Designing a minibinder for an IS200-like transposase domain

The target is a transposase IS200-like domain-containing protein from a Chloroflexota bacterium: MEKIVPTTNSKQLRRRSIRLKGYDYRQTGAYFLTICTGRHAPLFGKISNGRMTINALGSIVLDSWQSIADKRSNLSLDRFVVMPNHVHGIILVGEKGMTVVSPIQNESSPANPRKLSSDSLGTIVGQFKGAVTKRAKAESIQPPSPIWQRNFYEHIIRDEDSLNKIRAYIVENPARWSDDSLYVE

The starting binder has 71 residues: DEEEEREEARFLLKLAVMFFKAVGSENLEEFKKEMRKAIKEGKSPFLNKDDDTFSPLSDEDLDEVIKEVFQ

The site spans target strands carrying F32, Y153 and H155, a helix carrying K165, I166 and Y169, and loops that include R39, H40, S181 and L182. The binder lays its first helix across this surface, while a binder loop runs alongside target residues 151 to 156. All structures here are models, and the effects on binding are computed estimates that no experiment has checked.

Each variant is compared with the template, the best design so far. Residues belong to the binder unless marked as the target's.

Q: What happens when F11A+F19L shrinks two aromatics in the first helix?

A: The variant comes out behind in the prediction. F11 lay against target C36, H40, N85 and L182, whereas alanine only grazes the surface. L19 keeps target F32 and H155 but loses I166 and Y169, and the binder shifts. Reduced hydrophobic contact is a likely cause, though either mutation could be responsible.

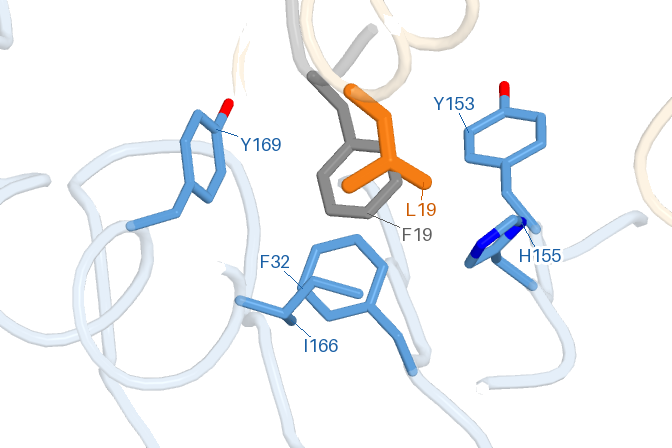
F19L near target F32, H155, I166 and Y169, with the old side chain gray, the new one orange and target residues blue. Dashes in these pictures mark polar contacts in a single prediction; the text goes by what most predictions agree on, which may be fewer bonds.

Q: How does L12V+A16F fare, trading bulk between neighboring turns of that helix?

A: It is predicted to boost binding and becomes the template. Both positions touch target Y153 before and after. The binder repositions, bringing F20 against target H155 while some loop contacts lapse. A small valine beside a large ring may fit around the tyrosine better, but neither mutation is tested alone.

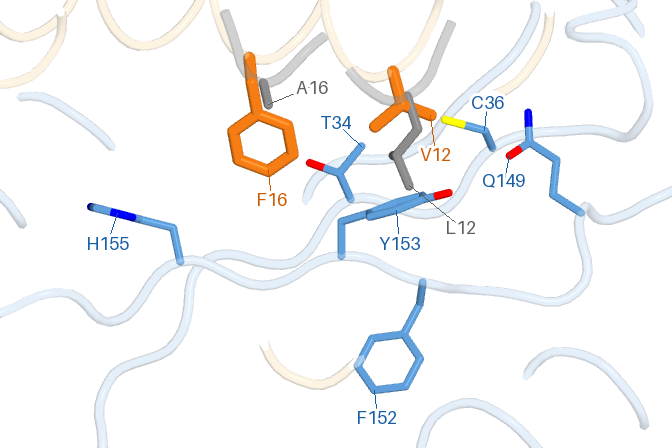
L12V and A16F with target Y153 and its neighbors, including F152 and H155.

Q: What about E8Q+L47T, in the first helix and the loop?

A: The pair is predicted to be neutral, so the template stays. Q8 still touches target R39 but loses the glutamate's hydrogen bond to its backbone and the contact with target Q149. T47 gives up leucine's contact with target E154. A new backbone hydrogen bond between F46 and target E154 may offset these losses.

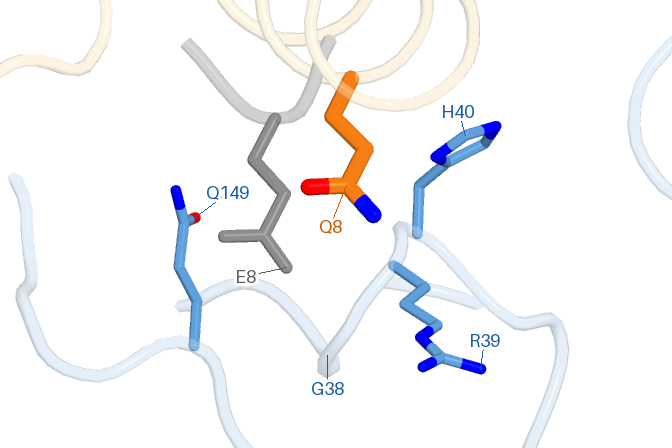
E8Q beside target R39, H40 and Q149.

Q: Does F11N+N48H, changing one helix and one loop residue, help or hurt?

A: Predicted affinity is much lower. H48 keeps asparagine's hydrogen bond to target E154 and adds contacts with target S118, L121, G122 and F152. However, N11 abandons the ring's contacts with target C36, H40 and N85, and in the shifted pose E4 and E8 leave target R39. The loop's new contacts apparently cannot make up for the helix's losses.

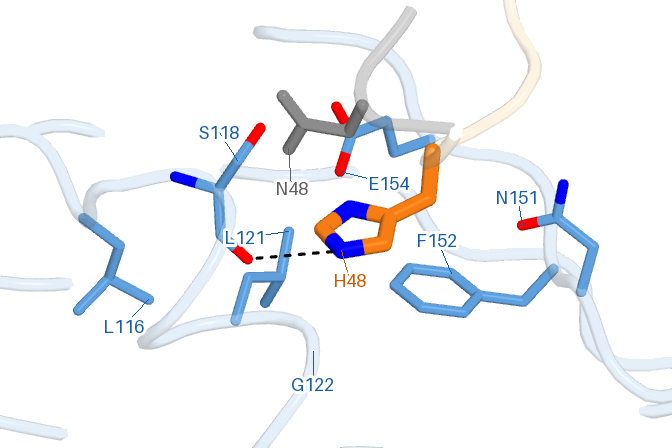
N48H among target S118, L121, G122, F152 and E154.

Q: What follows from E34R+F46N, a charge reversal in the second helix and a polar residue in the loop?

A: This is a predicted gain, and both mutations enter the template. Like the phenylalanine, N46 touches target Y153, but it also hydrogen bonds to the backbone of target F152 and E154. An amide suits such exposed backbone groups because it can both donate and accept hydrogen bonds. The pose adjusts, and L47 reaches target I156. Position 34 has no lasting target contact in either form, making N46 the likelier contributor, though this is not isolated.

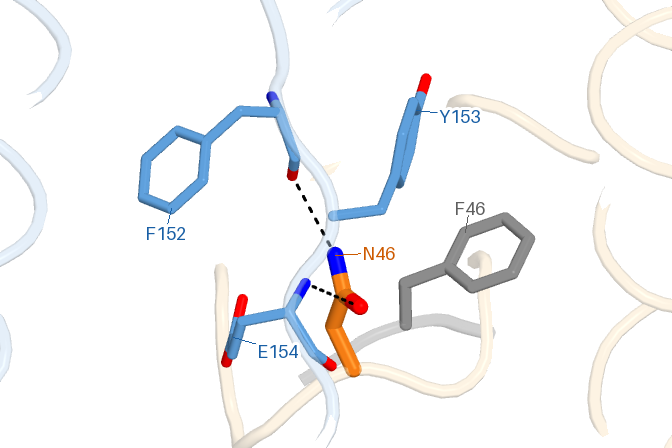
F46N alongside target F152, Y153 and E154.

Q: Do the smaller side chains of E7A+A9G in the first helix make a difference?

A: The pair is predicted to be deleterious and is dropped. Position 7 only brushes target H40 and position 9 has no regular partner, before or after, so their contacts explain little. Glycine may destabilize the helix. Elsewhere, K14 loses a hydrogen bond to the backbone of target S181, and N46 loses its bond to target F152.

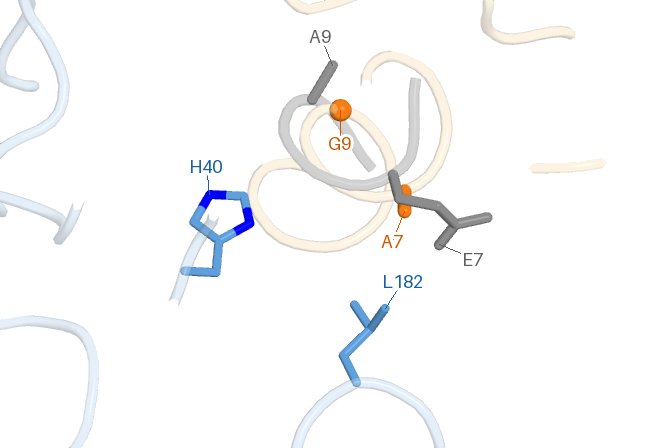
E7A and A9G, with target H40 and L182.

Q: How do the added loop charges of S25E+S44D turn out?

A: They come out behind in the prediction. E25 hydrogen bonds to target H155 and S162, where serine had no consistent contact, and position 44 stays against target Y153. Yet K14, N46 and L47 lose hydrogen bonds to target S181, F152 and E154, respectively, which may outweigh the additions.

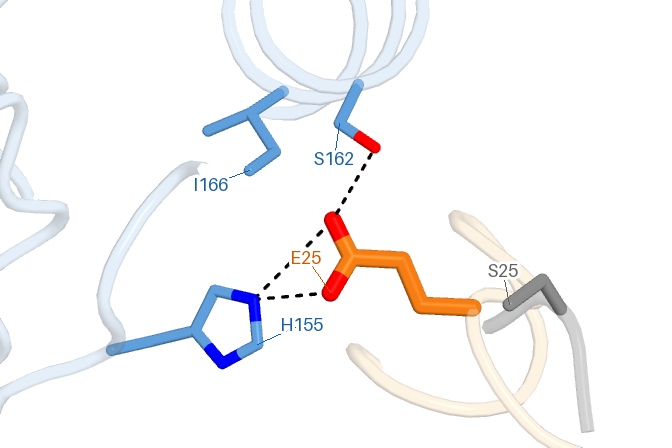
S25E near target H155, S162 and I166.

Q: What does V12G+F19L do to the first helix's fit?

A: It brings a large predicted loss. Glycine nearly gives up valine's contact with target Y153 and tends to loosen helices. L19 retains target F32, H155 and I166 but again misses Y169. The binder shifts, and K14 and M18 leave target L182.

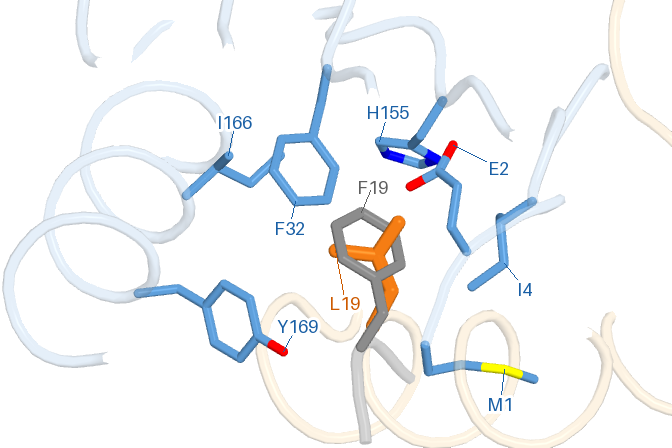
F19L with target F32, H155, I166 and Y169.

Q: What is the effect of L47F+D51K in the loop?

A: It is predicted to diminish binding. L47 rested against target E154 and I156 and made a backbone hydrogen bond to the former, while F47 only skims target F152 and E154. The ring may sit awkwardly along this strand. K51 also loses aspartate's faint contact with target N151 and Y153.

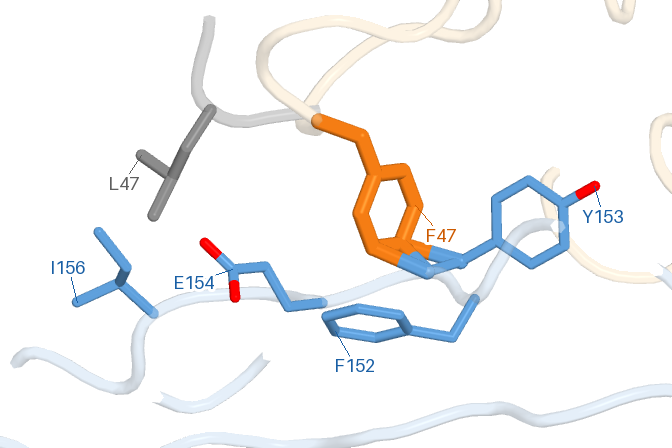
L47F beside target F152, E154 and I156.

Q: Where does F19M+D52S, in the first helix and the loop, leave the design?

A: It falls far behind in the prediction. Flexible methionine keeps only target F32 from the patch that phenylalanine covered. S52 loses aspartate's salt bridge to target R150. Both the hydrophobic loss and the missing charge pair could contribute.

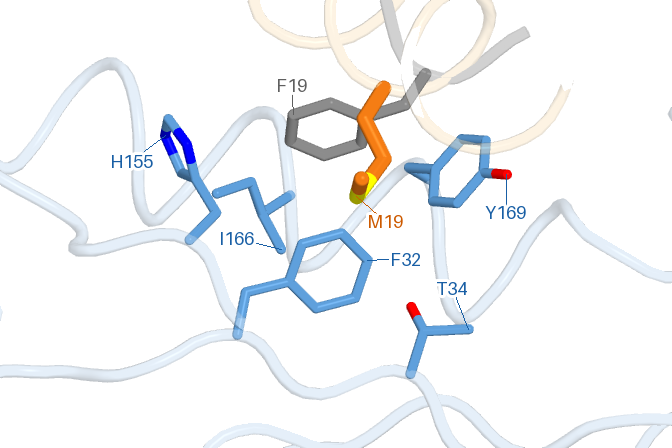
F19M near target F32, H155, I166 and Y169.

Q: What happens with F11W+D51K, a larger ring in the helix and a positive charge in the loop?

A: Predicted affinity drops sharply. W11 keeps target H40, exchanges target N85 for C36 and L182, and hydrogen bonds to the backbone of target L182. Meanwhile E8 leaves target R39, and K51 again has no stable partner. The bulkier ring may disturb the helix's seating, but the lysine's share is unknown.

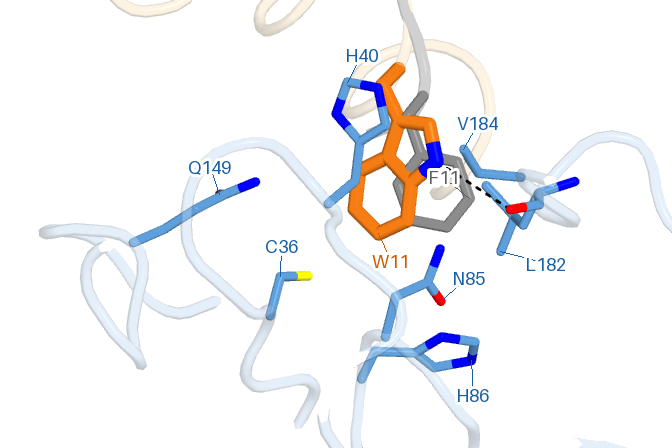
F11W among target C36, H40, N85 and L182.

Q: How does F16W+V23G in the first helix compare?

A: It is a large predicted loss, and the model cannot place the binder reliably, so the new contacts are unknown. In the template, F16 meets target Y153, and V23 nestles against target K165, I166 and Y169. Glycine would remove that hydrophobic side chain, and tryptophan might crowd the tyrosine.

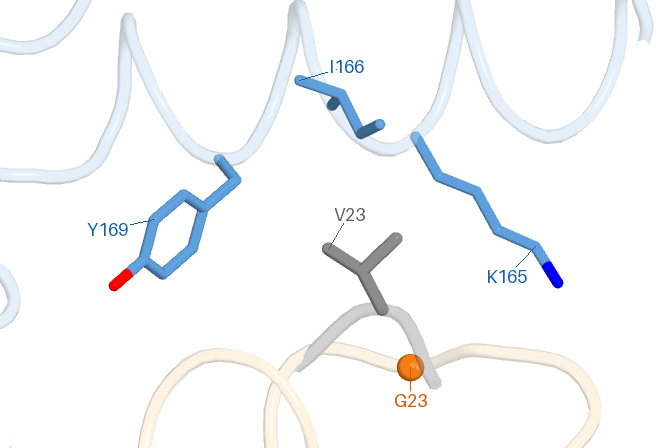
V23G near target K165, I166 and Y169, with the variant laid onto the template's pose.

Q: What comes of E7H+K49F, which puts rings in the first helix and the loop?

A: The variant is predicted to be strongly deleterious. H7 loses glutamate's slight touch on target H40, and position 49 has no persistent contact either way. These local changes do not explain the size of the drop. The binder does shift, losing the K14 bond to target S181 and the N46 bond to target F152.

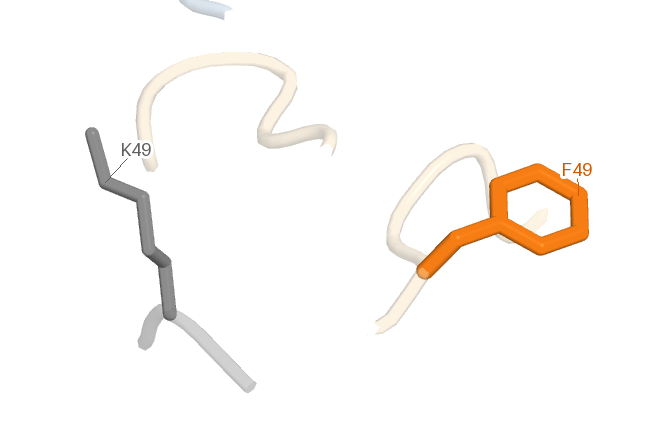
K49F, with the template laid onto the new pose and no target residue close enough to draw.

Q: What does V12Y+K14L in the first helix yield?

A: Predicted affinity is lower. Y12 extends beyond valine's partner, target Y153, and hydrogen bonds to the backbone of target C36 and N151. But S44 and T53 lose target Y153, perhaps displaced by the larger ring. L14 keeps target L182 while giving up lysine's bond to target S181.

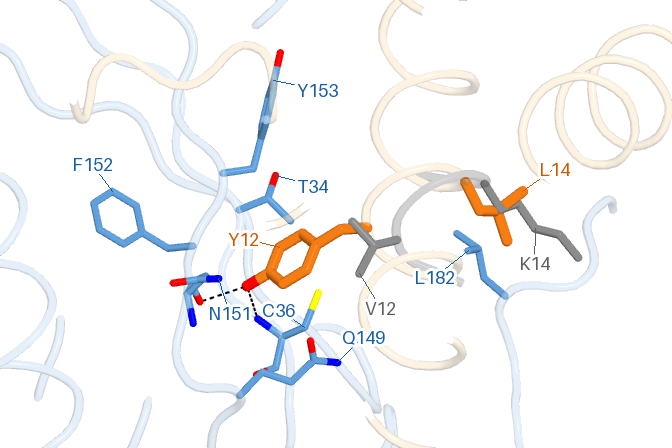
V12Y and K14L with target C36, N151, Y153 and L182.

Q: How does L15S+F19Q fare, making two positions in the first helix polar?

A: It is predicted to diminish binding. S15 trades leucine's contact with target H86 for hydrogen bonds to target H40 and Q149. Q19 leaves the patch around target F32 and bonds to target T34. The binder moves, breaking E4's salt bridge with target R39. The new polar contacts seem a poor exchange for hydrophobic burial.

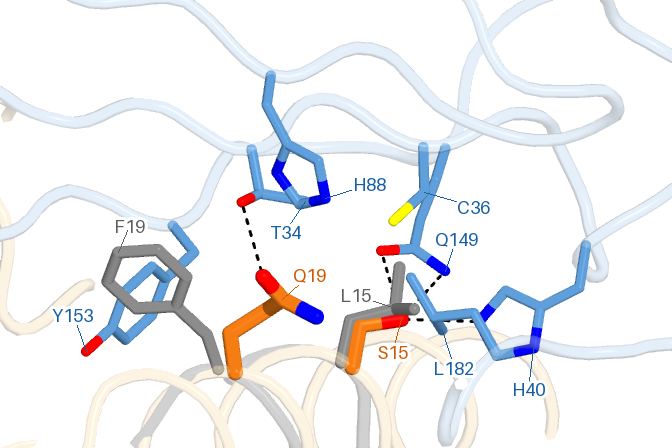
F19Q and L15S near target T34, H40, Q149 and Y153, with the template laid onto the new pose.

The best design carries L12V+A16F+E34R+F46N. It comes out far ahead of the start in the prediction, with a confidently modeled interface: DEEEEREEARFVLKLFVMFFKAVGSENLEEFKKRMRKAIKEGKSPNLNKDDDTFSPLSDEDLDEVIKEVFQ

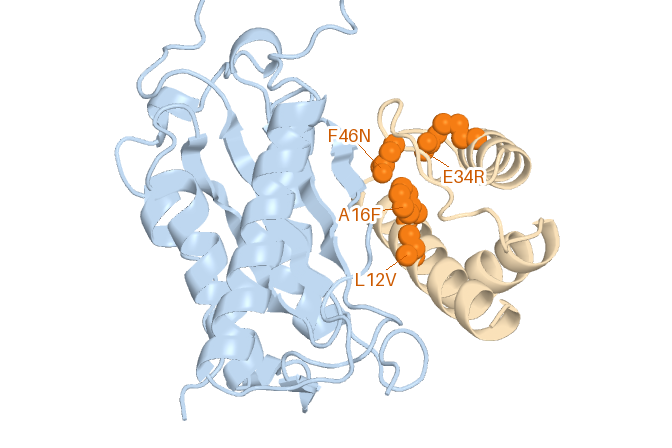
The final complex, with the target pale blue, the binder pale orange and side chains that differ from the start as orange spheres.

For this target, the predictions favor a hydrophobic helix face: F11 at target H40 and N85, L15 at target H86, V12 and F16 around target Y153, and F19 and V23 at the patch containing target I166 and Y169. Polar partners surround it, with E4 at target R39, K14 at target S181 and D52 at target R150. In the loop, they favor an amide at 46 to bond with the target backbone, with L47 beside it.

They disfavor replacing F11 or F19, putting glycine in the first helix, and adding bulk at 12 or 47. Because mutations come in pairs, each preference is an inference. New contacts that arrive at the cost of established ones often end in a predicted loss.